# Side-chain changes in a minibinder for a herpesvirus deneddylase

The target was the peptidase C76 domain of the large tegument protein deneddylase from human herpesvirus 6B.

Target sequence: IITSSTNQNDSKYGPRAGKQCMSNSFSFLHTVYLNGINNSLNAGTIDAIMEEGYHLDTASTLALMLDNSDSQDYRLLTEIPRRIHSRYGVTQHELSRPFNGTLDTQKIDNEVYFGLIDFILYGKTKNCPAFAVITIGVLSRAIFFLNNTLYLFDSHPTEREATAAIYICQDIEEAYELLTAHGTEGFYYDASFIFFIETSNLSLSSHDAELLILKTYKD

Starting binder: HRYREYFSNEELLKLAKRLSRKFKESGGRLNRRTYNYFEILVHYLARYFDNKSIEELFDILNSSDSVTNDDYVKIADELIKILKKLIREEQ

Modelled complex:
Amino acid sequence: IITSSTNQNDSKYGPRAGKQCMSNSFSFLHTVYLNGINNSLNAGTIDAIMEEGYHLDTASTLALMLDNSDSQDYRLLTEIPRRIHSRYGVTQHELSRPFNGTLDTQKIDNEVYFGLIDFILYGKTKNCPAFAVITIGVLSRAIFFLNNTLYLFDSHPTEREATAAIYICQDIEEAYELLTAHGTEGFYYDASFIFFIETSNLSLSSHDAELLILKTYKD
Amino acid sequence: HRYREYFSNEELLKLAKRLSRKFKESGGRLNRRTYNYFEILVHYLARYFDNKSIEELFDILNSSDSVTNDDYVKIADELIKILKKLIREEQ
């Protein structure tokens, strides 16, 4: 487990404190896309992820207001701007079709319906790195899938860990238990994969991208 | 630089003017959500603009137990003045 100095309930996030988990989850995946996972496994980078998450949550909220759109208090993944501005330029993204269902596998009339456990297995067995956001109720978290490892990001304070943290999971059961620790039977999940579209700044090495991100967030 | 990652000062001014107009036209009968949007905007600016005048507006919003619609009008009008000044200084 990699811990940090803050969580999404910190009062420094003002009127949006406690409501940013979608944007924080996206920010983790965006940071991993730009930096690589190995450069993200430290408290300083997690703190920067949380700061970007706050900025993105506020930007998403204000953009909806500029468009005179009705929205709920918690951001939906589809409400994250398609163009993400950073010092590296503009990153665009696309979402997979939504996956949803119960937490466990369901079999009805010889058909198998995807539960959360099946979604995690599907992500783990992909032949390429995968970026996913998973929402249960209002709790949004992220998983980055690389090879046989699952990197779960959770910005909520929990009984297990008071700070925003990255969990390094070796199997799907570990990730499933971390995601469901707060839930009860009968809960539903929603999930999507994120496909980041390359920008002109993606030619930078992961090392150079990390240095630039760290420099920006420390100022 | 950081406060412009998603919005220009002109876009932020547009937001402030829209909210000010809503406060003035409502006579105090706005949905609490509209007031919350204004508080989100002011908090964002106070955090990222490093501007003492904006920070003072944020402090006013958070120090009173009974911020009225008229108070929101006054604060919004002052924010508009600050943003107009910042836009002029860019040019």
């Amino acid at each position: 487990i990699i811990t940090s100095s803050t969580n999404q309930n910190d009062s420094k996030y003002g009127p949006r404190a406690g409501k940013q988990c979608m944007s924080n989850s996206f920010s983790f995946l965006h940071t991993v896309y730009l930096n690589g996972i190995n450069n993200s496994l430290n408290a300083g980078t997690i703190d920067a992820i949380m700061e970007e998450g706050y900025h993105l949550d506020t930007a998403s909220t204000l953009a909806l207001m500029l468009d005179n759109s009705d929205s709920q208090d918690y951001r939906l993944l589809t409400e994250i701007p398609r163009r993400i501005h950073s010092r590296y330029g503009v990153t665009q993204h696309e979402l997979s079709r939504p996956f949803n269902g119960t937490l466990d596998t369901q079999k009805i009339d010889n058909e198998v319906y995807f539960g959360l456990i099946d979604f995690i297995l599907y992500g783990k067995t992909k032949n390429c790195p995968a970026f996913a956001v998973i929402t249960i109720g209002v709790l949004s978290r992220a998983i980055f899938f690389l090879n046989n490892t699952l990197y779960l990001f959770d910005s909520h304070p929990t009984e297990r860990e008071a700070t925003a943290a990255i969990y390094i999971c070796q199997d799907i059961e570990e990730a499933y238990e971390l995601l469901t620790a707060h839930g009860t039977e009968g809960f539903y999940y929603d999930a999507s994969f994120i496909f980041f579209i390359e920008t002109s700044n993606l030619s930078l090495s992961s090392h150079d991208a990390e240095l630039l991100i760290l420099k920006t967030y420390k100022d | 630089h950081r406060y412009r990652e998603y919005f220009s000062n002109e876009e932020l001014l547009k937001l402030a003017k829209r909210l000010s107009r809503k406060f003035k036209e409502s006579g105090g009968r706005l949905n609490r959500r509209t007031y919350n949007y204004f508080e989100i905007l002011v908090h964002y600016l106070a955090r990222y603009f490093d501007n003492k005048s904006i920070e003072e507006l944020f402090d006013i919003l958070n120090s009173s137990d009974s911020v009225t619609n008229d108070d929101y009008v006054k604060i919004a009008d002052e924010l508009i003045k600050i943003l107009k000044k910042l836009i002029r200084e860019e040019q």

All structures and binding changes described here were computational predictions, not laboratory measurements.

## Round 1: Y48->S

Y48, in the binder's second helix, lay against target Y54 and H55 and hydrogen-bonded to target E51. With serine there, the design was predicted to bind far better and became the template, the base for further substitutions.

Serine only grazed target H55, but contacts changed elsewhere. Binder N36 reached target P15 and binder I40 reached target T58 and L62, while binder H43 left target G14 and P15. Removing the bulky ring may have let the helix settle more favorably.

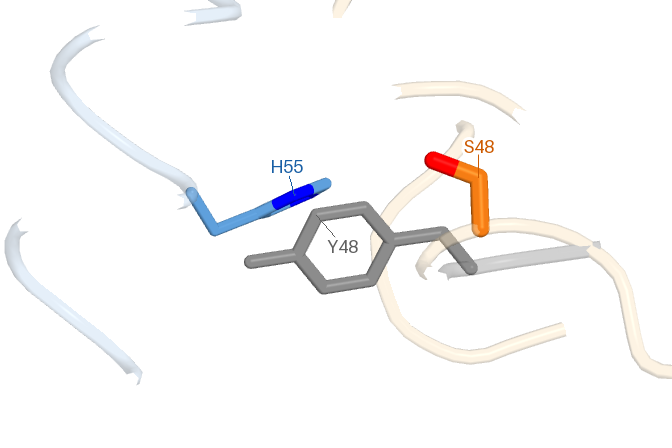
Y48->S near target H55, with the old binder overlaid on the new pose (old side chain gray, new orange, target residues blue). Throughout, dashed lines are the polar contacts of just the one model drawn; the text follows the consensus of the predictions, so the two can differ.

## Round 2: Y6->Q

The binder's loop residue Y6 touched target A59, P81, I84 and H85 and hydrogen-bonded to the H85 backbone. Glutamine was predicted to bind about equally well, so the template kept tyrosine. Q6 preserved the H85 contacts and added a hydrogen bond to the backbone of target R83, perhaps offsetting the lost packing.

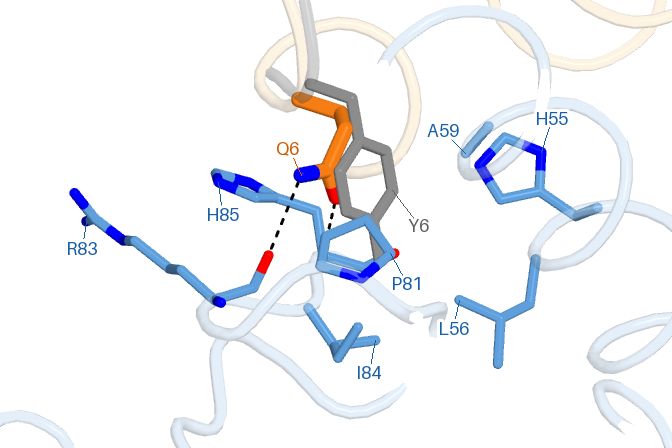
Y6->Q among target A59, P81, R83, I84 and H85.

## Round 3: E11->S + N36->S

Binder E11 rested on target L66, and binder N36 on target P15. The double substitution was predicted to bind far worse. Each serine scarcely reached its partner, suggesting that side-chain length mattered, though neither could be blamed individually.

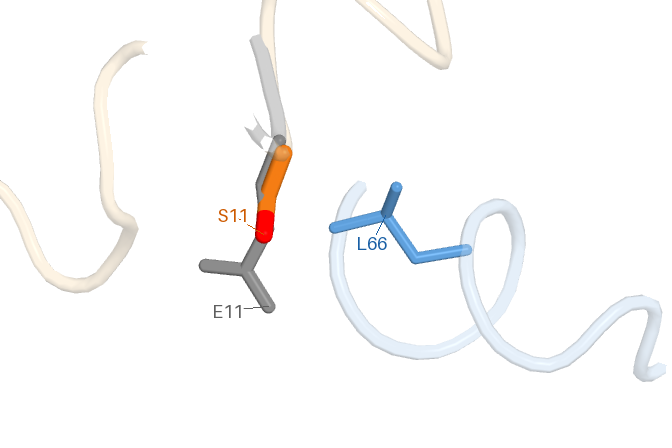
E11->S beside target L66.

## Round 4: R33->H + S48->Y

Binder R33 formed a salt bridge with target D70, while binder S48 skimmed target H55. This pair was predicted to bind far worse. Histidine lost the bridge, and tyrosine recovered its original contacts as binder H43 returned to target G14 and P15. Undoing round 1 probably hurt, and the missing bridge may have contributed.

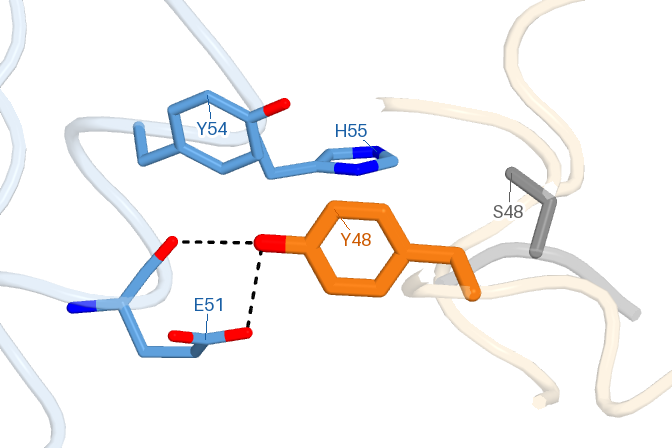
S48->Y beside target E51, Y54 and H55.

## Round 5: Y44->D

Binder Y44 spanned target H55, A59 and L62. With aspartate, predicted binding was far worse. D44 hydrogen-bonded to target Y54 and touched target T58, but the binder shifted and its L15 lost target L62. A short, charged group was probably a poor cover for this largely nonpolar patch.

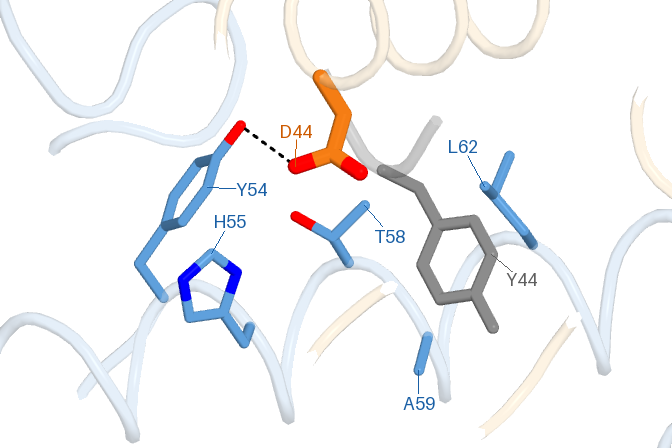
Y44->D among target Y54, H55, T58, A59 and L62.

## Round 6: N36->L

Binder N36 sat against target P15. The leucine variant was predicted to bind far worse. Although leucine can pack well against proline, L36 found no lasting partner, and binder E11 and R18 lost contacts too. Its bulk may not have suited the space.

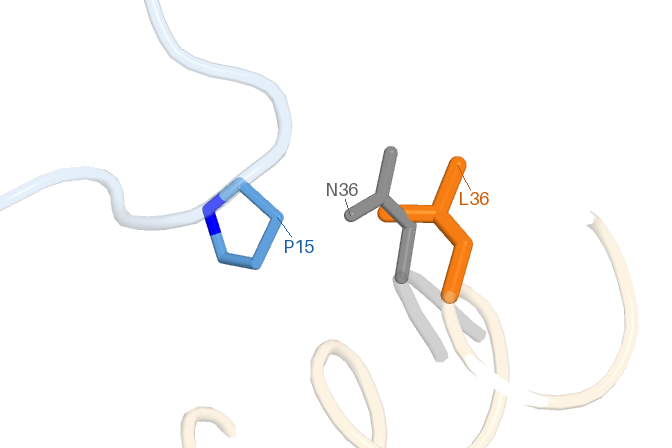
N36->L near target P15.

## Round 7: Y6->V + L41->E

Binder Y6 occupied the patch around target A59 and H85, and binder L41 met target L62. The variant was predicted to bind far worse and could not be placed reliably on the target. Putting a charge against L62 was a plausible cause, but losing the tyrosine could also have mattered.

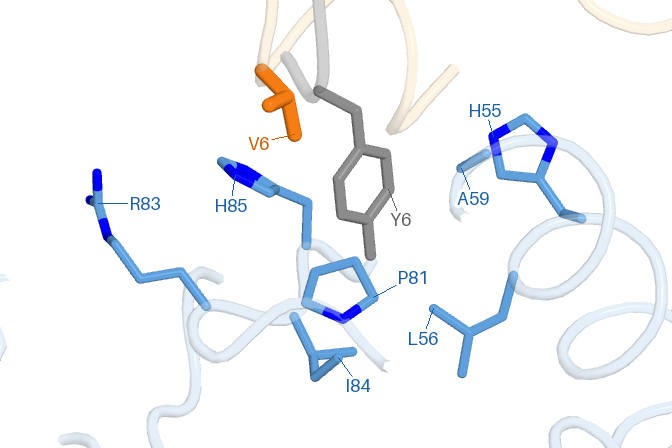
Y6->V overlaid on the earlier design's pose, near target A59, P81, I84 and H85.

## Round 8: E5->Q + I40->Y

Binder E5 touched target H85, while binder I40 nestled among target P15, R16, T58 and L62. Predicted binding was far worse, and the binder's placement became too uncertain to assign contacts. Tyrosine may have overfilled the isoleucine's site, though its effect was not isolated.

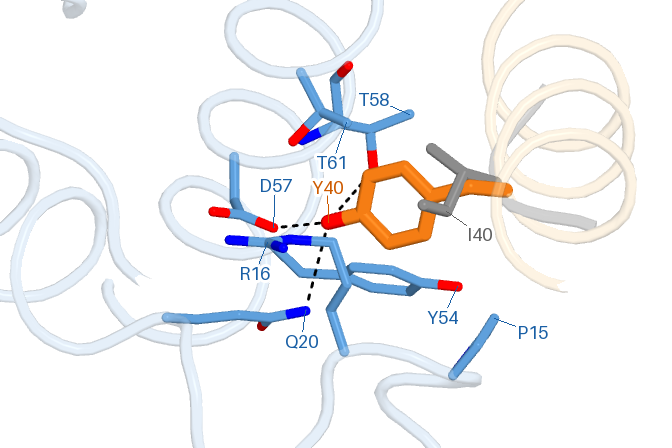
I40->Y among target P15, R16, Y54, T58 and T61.

## Round 9: E39->P

E39, within the binder's second helix, leaned on target P15. Proline there was predicted to bind far worse. It only brushed P15, which binder N36 also lost. Proline cannot donate a backbone hydrogen bond, so it may have strained the helix besides removing a useful side chain.

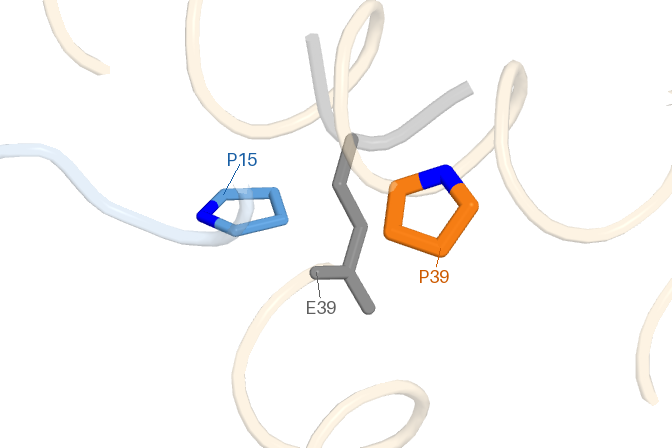
E39->P near target P15.

## Round 10: N36->I

Isoleucine replaced binder N36, the neighbor of target P15. The design was predicted to bind far worse. I36 kept the contact, although binder E39 lost its own with P15. That small change did not explain so large a drop, but together with round 6 it suggested a preference for asparagine's shape or polarity.

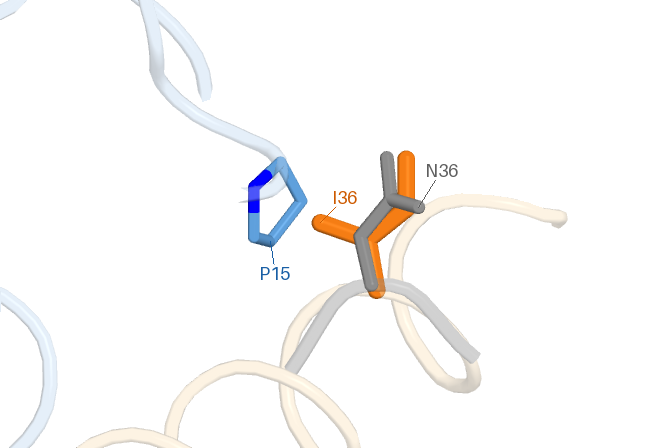
N36->I beside target P15.

## Round 11: R33->H + H43->F

Binder R33 paired with target D70, and binder H43 hydrogen-bonded to target Y54. Replacing both made predicted binding far worse. H33 had no stable partner, while F43 spread across target Y13, G14, P15 and Y54. The extra packing apparently could not make up for the lost polar interactions, though each substitution's share was unknown.

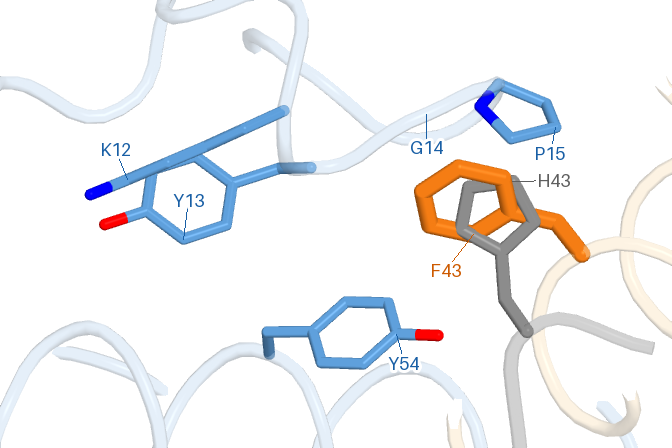
H43->F among target K12, Y13, G14, P15 and Y54.

## Round 12: L15->E

L15, in the binder's first helix, contacted target L62, M65 and L66. The glutamate variant was predicted to bind worse. E15 retained only L66, and the binder moved on the target, probably because a carboxylate is costly to bury among hydrophobic side chains.

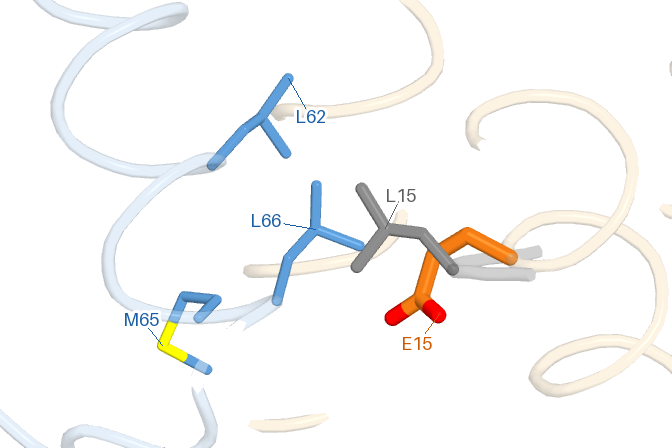
L15->E beside target L62, M65 and L66.

## Round 13: Y3->R + R18->M

Binder Y3 touched target E52 and H55, hydrogen-bonding to E52. Binder R18 hydrogen-bonded to target N68 and the backbone of target M65 and L66. The combination was predicted to bind better and became the template.

R3 made no persistent contact, M18 lay against target M65, and binder Y6 gained target L56. Methionine may have suited the nonpolar surface, but either substitution could have driven the gain.

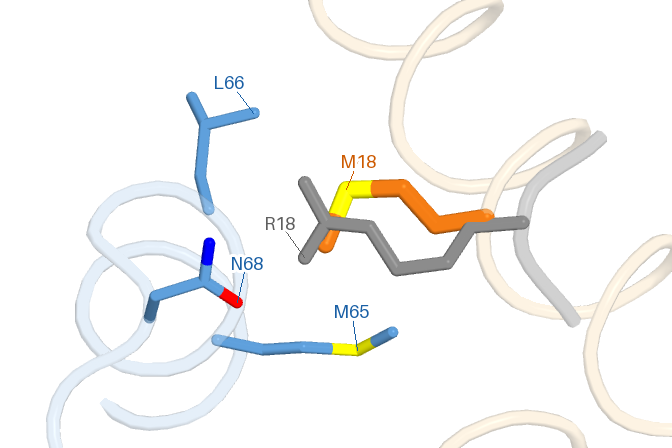
R18->M beside target M65, L66 and N68.

## Round 14: E39->Q

Binder E39 still rested on target P15. Glutamine, similar in size but uncharged, was predicted to bind worse. Q39 hardly met P15, binder N36 lost it, and binder H43 picked up target Y13, G14 and P15. The charge may have helped to position this part of the helix.

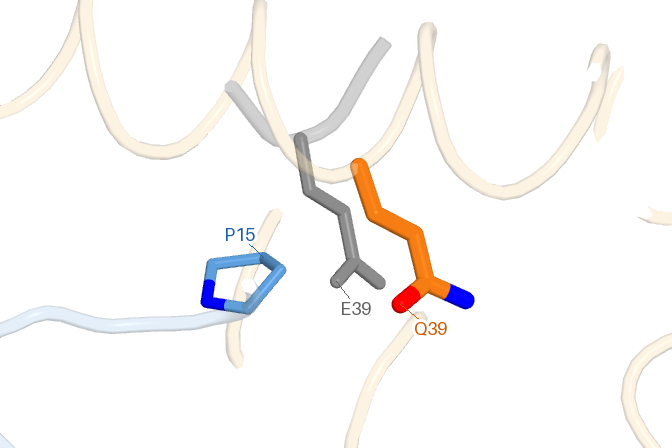
E39->Q near target P15.

## Round 15: R4->Q

The binder's loop residue R4 had no consistent contact with the target. With glutamine, the design was predicted to bind far worse. Q4 had no steady partner either, yet binder F7 and E11 lost target L66, and binder L15 lost target L62. Local contacts did not explain the result.

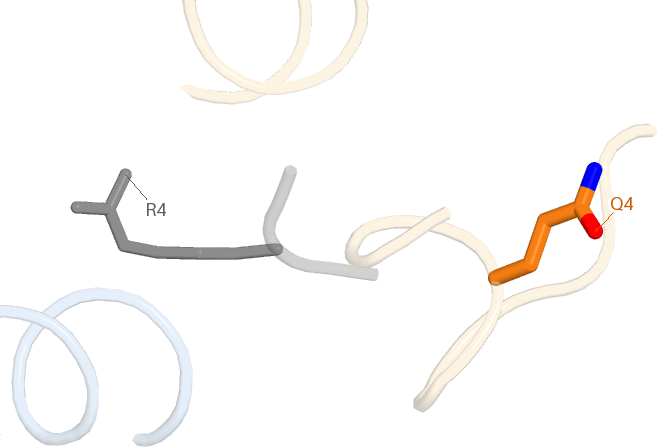
R4->Q, with the old binder overlaid on the new pose and no target residue close enough to draw.

## Round 16: Y6->H + L15->F

Binder Y6 touched target L56, A59, P81 and H85, and binder L15 touched target L62, M65 and L66. Together, the substitutions were predicted to make binding far worse. The new residues kept all those partners except P81, but binder F7, E11 and K14 lost target L66. Phenylalanine may have crowded them, although it was not tested alone.

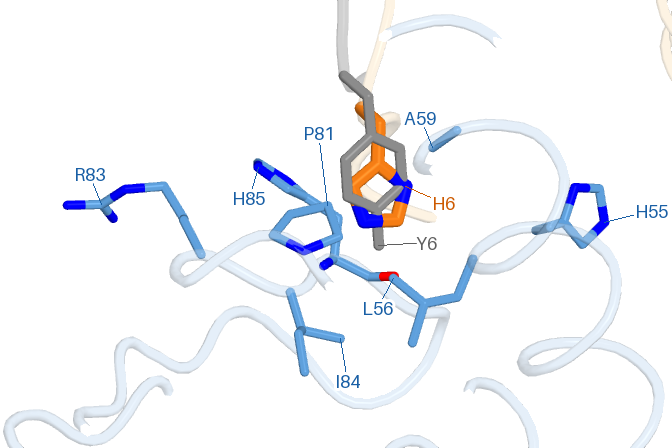
Y6->H among target L56, A59, P81 and H85.

## Round 17: R4->P + E5->H

Binder R4 lacked a steady partner, while the backbone of binder E5 hydrogen-bonded to target H85. Predicted binding was far worse with both replaced. P4 now leaned on H85, but H5 lost the hydrogen bond, and binder Y6 lost target P81. Either substitution might have reshaped the loop.

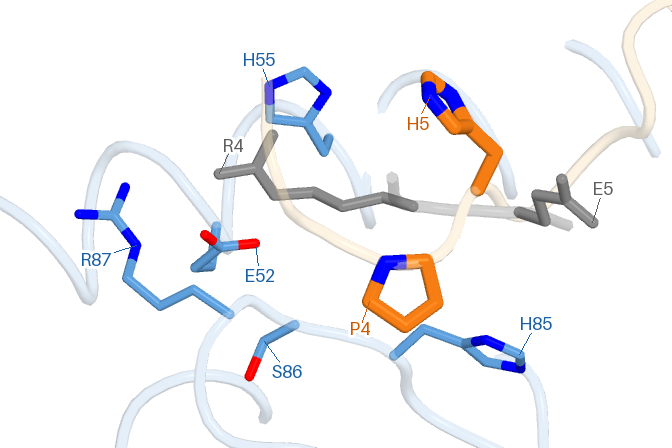
R4->P + E5->H near target E52, H55, H85, S86 and R87.

## Round 18: E5->Y

Tyrosine replaced binder E5, whose backbone bonded to target H85. This variant was predicted to bind worse. Y5 touched target H85 and S86 and hydrogen-bonded to the backbone of target R87. Meanwhile, binder Y6 lost target P81, and binder F7 and E11 lost target L66, suggesting that the new contacts displaced more useful ones.

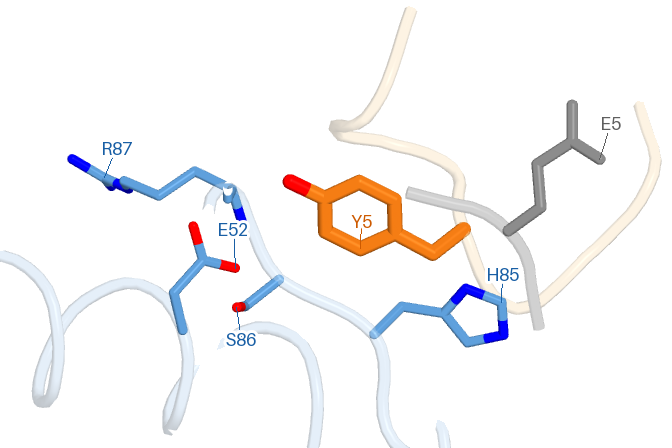
E5->Y near target E52, H85, S86 and R87.

## The resulting design

The best design came from round 13 and carried Y3->R + R18->M + Y48->S. It was predicted to bind far better than the starting binder, with a confidently modelled interface.

Final binder: HRRREYFSNEELLKLAKMLSRKFKESGGRLNRRTYNYFEILVHYLARSFDNKSIEELFDILNSSDSVTNDDYVKIADELIKILKKLIREEQ

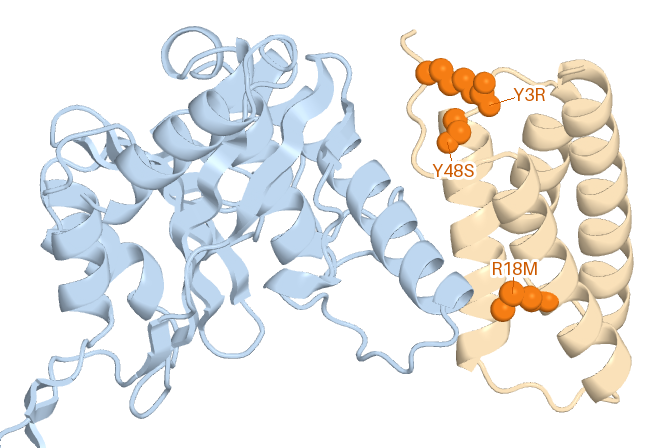
The final complex, with the target pale blue, the binder pale orange and side chains that differ from the start as orange spheres.

## What this target wants from a binder

The predictions favored nonpolar coverage of the target helix from H55 to L66. Binder F7, L15, M18, L19, Y37, I40, L41 and Y44 supplied it, though F7, L19 and Y37 were never varied. Acidic substitutions at binder positions 15 and 44 hurt on their own. Glutamate at 41 and aromatic rings at 15 or 40 also fared poorly, but were tried only in pairs.

Around that core, the favored binder had N36 and E39 against target P15, R33 paired with target D70, and H43 hydrogen-bonded to target Y54. Position 48 did far better with a small serine than with tyrosine. In the binder's loop near target H85, R4 and E5 were best retained, while position 6 accepted tyrosine or glutamine.

The predictions argued against proline at binder position 39, leucine or isoleucine at 36, and adding contacts for their own sake. Extra contact between binder position 43 and target K12 to P15 repeatedly accompanied worse predicted binding, often alongside losses at target L66, and may have signalled a less favorably seated binder.